# Tuning an antibody against a bacterial PTS IIB component

A methionine at the very start of the target chain lies where the antibody's heavy and light chains meet. It belongs to the glucose-like IIB component of a bacterial phosphotransferase system (PTS), and the binder is an antibody Fv. All structures and binding effects here come from computation, not measurement.

Target: MNYESLAETILHFIGGKENVKEITYCATRLRFTLVDDSKANTATLNATKGVKGVLCRGGQYQIVIGWDVGNVYKEIIRIGNFDAVNWFQ

Starting design: VH: EVQLQQSGAELVKPGASVKLSCTASGFTVTDFSMHWVKQRPEQGLEWIGRIFISLGSIKYDPKFQGKATITADTSSNAAYLQLSSLTSEDTAVYFCARLDNLGDYWGQGTLVTVSS VL: DIVLTQSPASLAVSLGQRATISCRASESIDDDGIEELHWYQQKPGQPPKLLIYRVSYLDSGIPTRFSGSGSRTDFTLTINPVEADDVATYYCQQDGSYSRAFGGGTKLEIK

Binder residues are labelled HC (heavy chain) or LC (light chain) and numbered sequentially along each chain. Unlabelled residues belong to the target. Each variant is built on the current lead and compared with it.

1. HC L55F and HC L102I replace two leucines. HC Leu55 rests against Glu8, while HC Leu102 sits among Thr9, Phe13, Thr44, Ala47 and Thr48. In the model, the pair appears to compromise binding severely, and no reliable complex emerges. A bulkier ring or a shifted branch may fit poorly, but either mutation could be responsible.

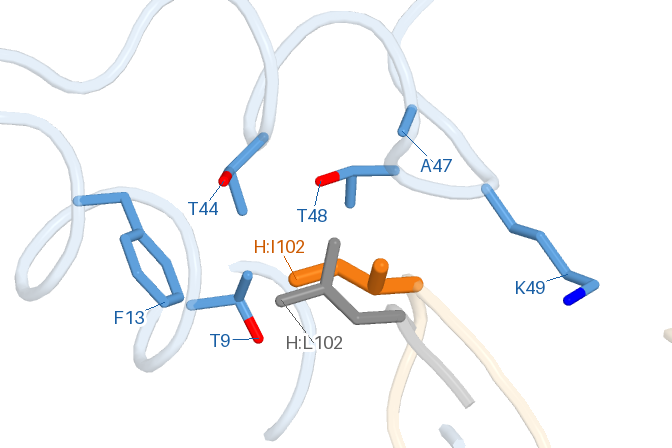
HC L102I near Thr9, Phe13, Thr44, Ala47 and Thr48, with the old side chain gray, the new one orange and target residues blue. In every panel, a dashed line is a polar contact in that particular model; some don't hold up in repeat predictions, and the text doesn't count them.

2. LC D31Q changes a CDR-L1 aspartate that has no lasting contact with the target. Predicted affinity goes up, and this variant becomes the current lead. LC Gln31 lies against Tyr3, although LC Ile34 loses its hold on that ring and LC Arg54 loses its salt bridge to Asp68. A longer, uncharged side chain probably suits the aromatic surface better.

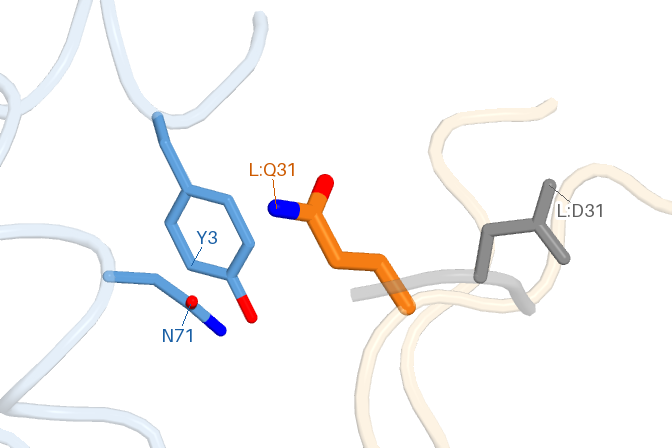
LC D31Q with Tyr3 and Asn71.

3. HC N101L alters a CDR-H3 asparagine that nestles against Met1, Leu6 and Lys49 and hydrogen-bonds to Ser5 and the backbones of Leu6 and Lys49. This binder is predicted to bind far more weakly than the current lead, and it cannot be placed with confidence. Leucine is similar in size, but its side chain cannot donate a hydrogen bond, which this pocket may require.

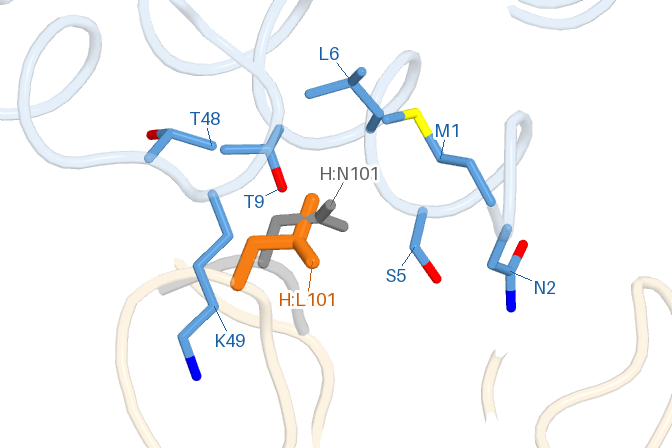
HC N101L with Met1, Ser5, Leu6 and Lys49.

4. HC L102F comes with LC I34M. The leucine occupies the patch around Phe13 and Thr48, while the isoleucine only grazes Tyr3, Trp67 and Asp68. Computationally, this binder compares very unfavorably with the current lead and finds no dependable binding position. Both substitutions at HC 102 have fared badly, hinting at a preference for leucine's shape, though each had a companion mutation.

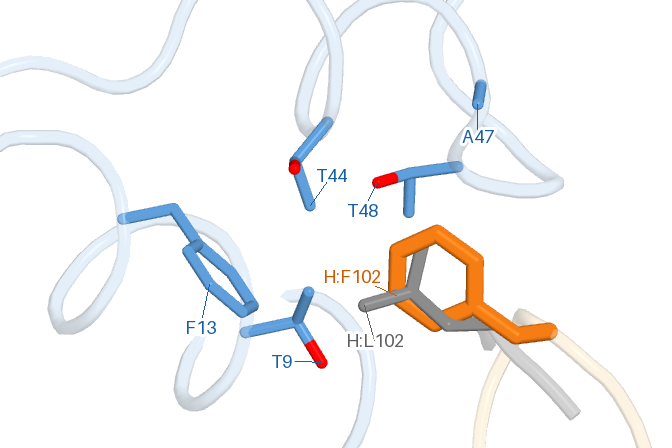
HC L102F with Thr9, Phe13, Thr44, Ala47 and Thr48.

5. HC N101W puts tryptophan in place of the asparagine that bonds to Ser5, Leu6 and Lys49. Following this mutation, the binder is expected to bind more strongly, and it takes the lead. HC Trp101 spreads across Met1, Asn2, Ser5, Leu6, Lys49 and Gly50. It keeps the hydrogen bond to Ser5 and the backbone pairing with Lys49, and bonds to the backbone of Asn2 instead of Leu6. Elsewhere, LC Arg54 regains Asp68 and HC Asp31 bonds to His12. The indole likely works because it adds surface while retaining the NH donor that leucine lacks.

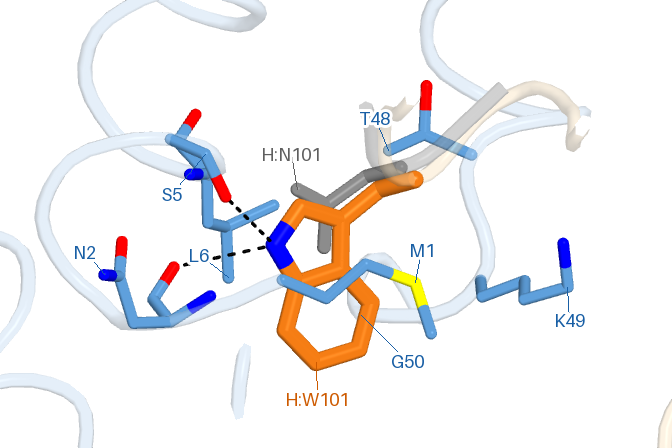
HC N101W with Met1, Asn2, Ser5, Leu6, Lys49 and Gly50.

6. HC S57T changes a serine with no persistent contact, and LC D59Y replaces an aspartate that forms a salt bridge with Lys49. The pair appears to boost binding in the model and is carried forward. LC Tyr59 now leans on Lys49, and HC Thr57 just reaches Glu8. An aromatic ring along lysine's hydrocarbon stem may compensate for the lost charge pair, but the mutations' contributions cannot be separated.

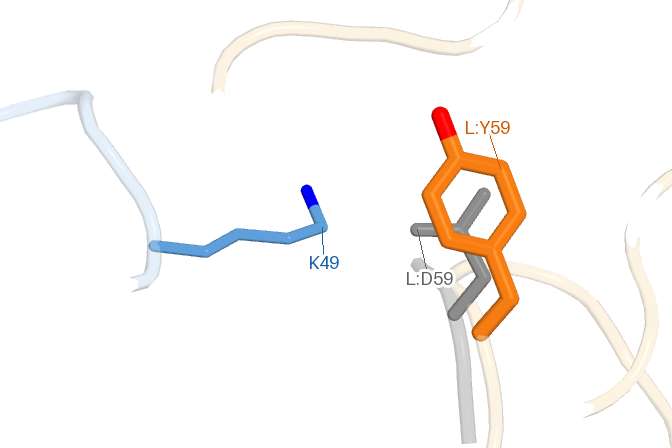
LC D59Y with Lys49.

7. LC E36D shortens a glutamate lying against Asn2, and LC S60D replaces a serine that has no steady partner. Predicted affinity rises, giving a new lead. LC Asp36 still touches Asn2, while LC Asp60 forms a salt bridge with Lys49. That lysine now has both a ring and a counter-charge, a plausible source of the gain, although the shorter acid may help too.

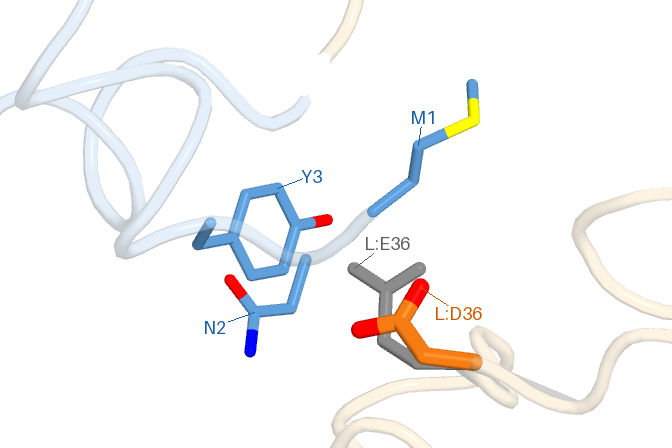
LC E36D with Met1, Asn2 and Tyr3.

8. HC W101N and LC D36E restore two starting residues, replacing the tryptophan in the Met1 pocket and the aspartate beside Asn2. This binder is predicted to bind much more weakly than the current lead. HC Asn101 recovers its old hydrogen bonds but covers less of the pocket, and LC Glu36 still meets Asn2. LC His38 no longer nestles against Met1, and LC Arg54 leaves Tyr3. Losing the indole probably matters, given variant 5, though the longer acid may add to the cost.

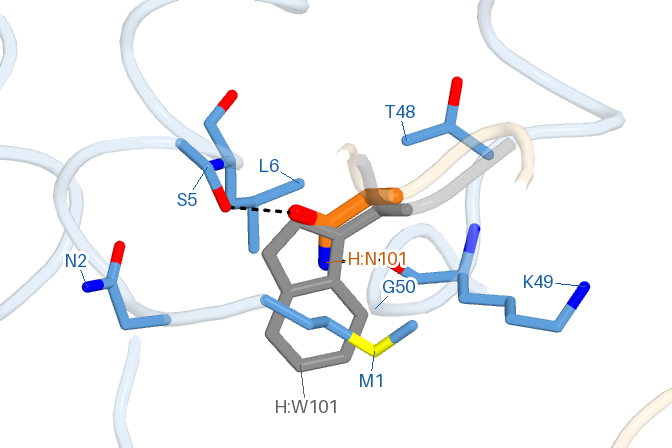
HC W101N with Met1, Asn2, Ser5, Leu6, Lys49 and Gly50.

9. LC R100Y replaces a CDR-L3 arginine that brushes Asn2 and Glu4. Computationally, the variant binds comparably to the current lead and is not kept. LC Tyr100 only skims Asn2, while nearby LC Tyr98 gains contact with Asn2, Glu4 and Glu75. LC 100 seems too peripheral for its charge to matter much.

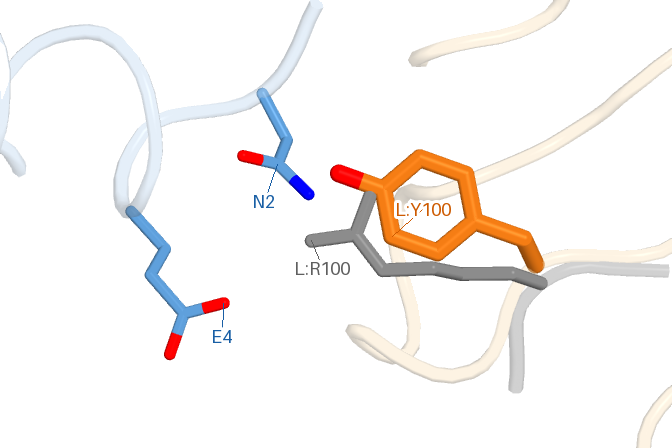
LC R100Y with Asn2 and Glu4.

10. HC T57V removes a hydroxyl from the threonine grazing Glu8, and LC D36N neutralizes the aspartate against Asn2. Following these mutations, the binder is expected to bind about as strongly as before, so the lead stands. Both new residues keep their predecessors' contacts. LC Asp95 gains a hydrogen bond to Asn2, while LC Ile34 parts from Trp67 and LC Tyr53 from Lys49. Neither the hydroxyl nor the charge looks essential.

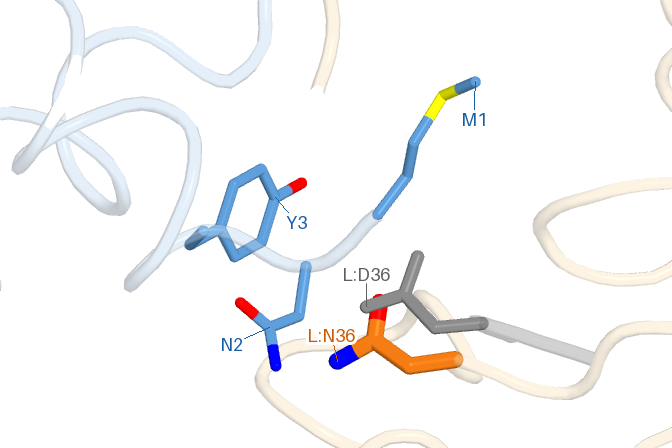
LC D36N with Met1, Asn2 and Tyr3.

11. LC Y53F alters a framework tyrosine that contacts Met1 and Lys49, and LC R100S trims the arginine at the edge of Asn2 and Glu4. The pair appears neutral in the model and is set aside. LC Phe53 keeps both contacts, suggesting that the ring matters more than its hydroxyl. LC Ser100 loses touch with the target at no evident cost.

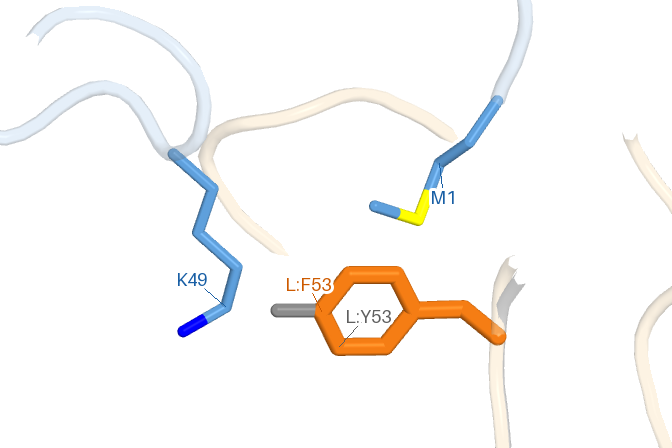
LC Y53F with Met1 and Lys49.

12. HC T30V, HC F32I and LC D60N arrive together. The threonine skirts His12, the phenylalanine rests on Phe13, and the aspartate pairs with Lys49. Predicted affinity goes down, and the lead is unchanged. HC Val30 stays marginal, HC Ile32 fails to hold Phe13, and LC Asn60 offers Lys49 only a hydrogen bond. Losing the aromatic contact, the salt bridge or both could explain the drop.

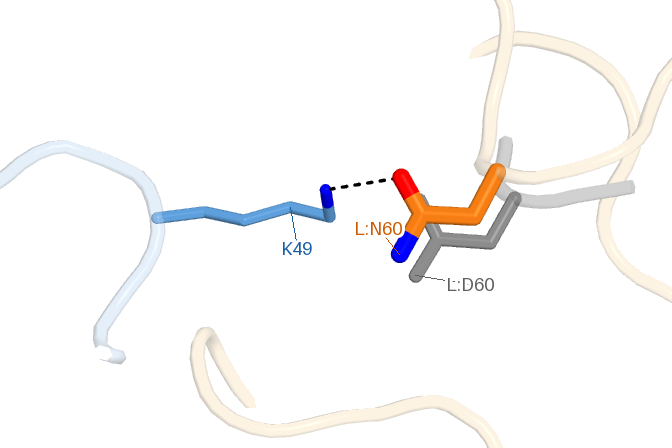
LC D60N with Lys49.

13. HC F52A removes a CDR-H2 ring lying across Glu8 and His12, and LC D32L replaces an aspartate at the fringe of Trp67 and Asn71. This binder is predicted to bind far more weakly than the current lead, with no trustworthy arrangement on the target. Alanine would leave a gap against the helix, though placing leucine near polar Asn71 could also hurt.

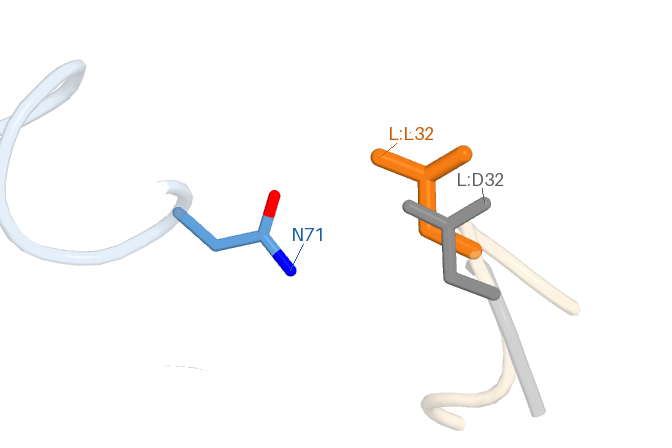
LC D32L with Asn71, overlaid on the earlier design's pose.

14. HC F52M, LC D36E and LC G96D change the ring over Glu8 and His12, the aspartate against Asn2, and a glycine just within reach of Asn2. Computationally, this binder compares very poorly with the current lead. HC Met52 and LC Glu36 keep the same partners, and the backbone of LC Asp96 bonds to Asn2, so the contacts do not explain the decline. Still, this is the second large drop involving loss of HC Phe52, and the second involving LC D36E.

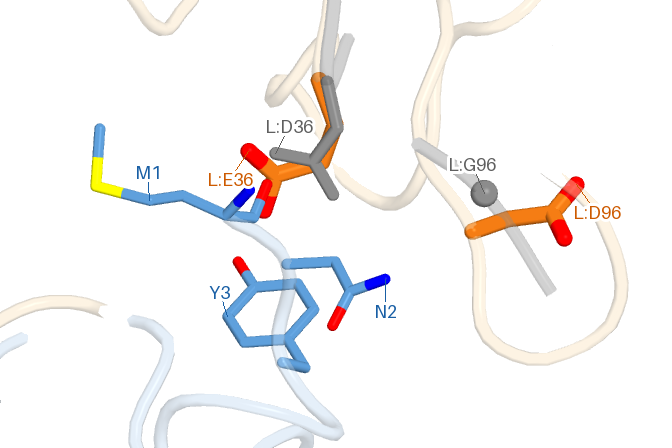
LC D36E and LC G96D with Met1, Asn2 and Tyr3.

15. HC L55I, HC D104N and LC R100Y are combined. The leucine touches Glu8, Leu11 and His12, the aspartate has no stable contact, and the arginine brushes Asn2 and Glu4. Following these mutations, the binder is expected to bind more strongly, and it becomes the lead. HC Ile55 keeps the same partners, HC Asn104 stays off the target, and LC Tyr100 remains peripheral. Nearby, HC Ser54 settles against His12 and HC Thr57 bonds to Glu8. Since LC R100Y was neutral alone, the HC mutations are the likelier cause, perhaps through a better seating of CDR-H2.

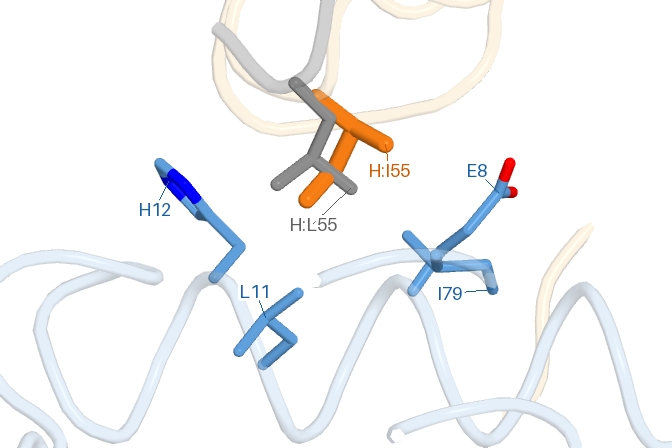
HC L55I with Glu8, Leu11, His12 and Ile79.

Variant 15 is the best design overall, with a confidently modelled interface and much better predicted binding than the start. It carries HC L55I, S57T, N101W and D104N, plus LC D31Q, E36D, D59Y, S60D and R100Y.

Final design: VH: EVQLQQSGAELVKPGASVKLSCTASGFTVTDFSMHWVKQRPEQGLEWIGRIFISIGTIKYDPKFQGKATITADTSSNAAYLQLSSLTSEDTAVYFCARLDWLGNYWGQGTLVTVSS VL: DIVLTQSPASLAVSLGQRATISCRASESIDQDGIEDLHWYQQKPGQPPKLLIYRVSYLYDGIPTRFSGSGSRTDFTLTINPVEADDVATYYCQQDGSYSYAFGGGTKLEIK

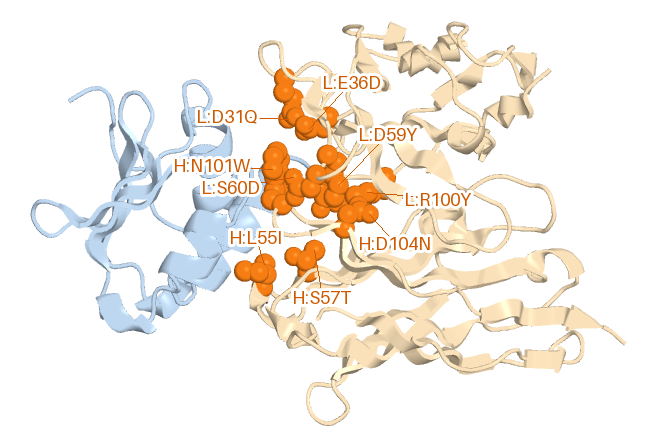
The final complex, with the target pale blue, the binder pale orange and side chains that differ from the start as orange spheres.

The predictions favor a binder that encloses the target's N-terminus and Lys49. HC 101 does best with tryptophan, which offers both a broad surface and a hydrogen-bond donor. LC His38 and LC Asp95 hold the Met1 backbone, and an aromatic ring at LC 53 meets its side chain. Lys49 suits a ring at LC 59 with an acid at LC 60, while Tyr3 favors glutamine over aspartate at LC 31.

Along the first helix, the favored design keeps HC Arg50 and HC Lys59 opposite the glutamates, phenylalanines at HC 32 and 52, and isoleucine at HC 55. HC Leu102 covers Thr44, Ala47 and Thr48, and LC 100 tolerates varied side chains. The clearest thing to avoid is leucine at HC 101. With less certainty, since these mutations came in combinations, the predictions also argue against replacing HC Leu102 or HC Phe52, and against lengthening LC 36 from aspartate or asparagine to glutamate.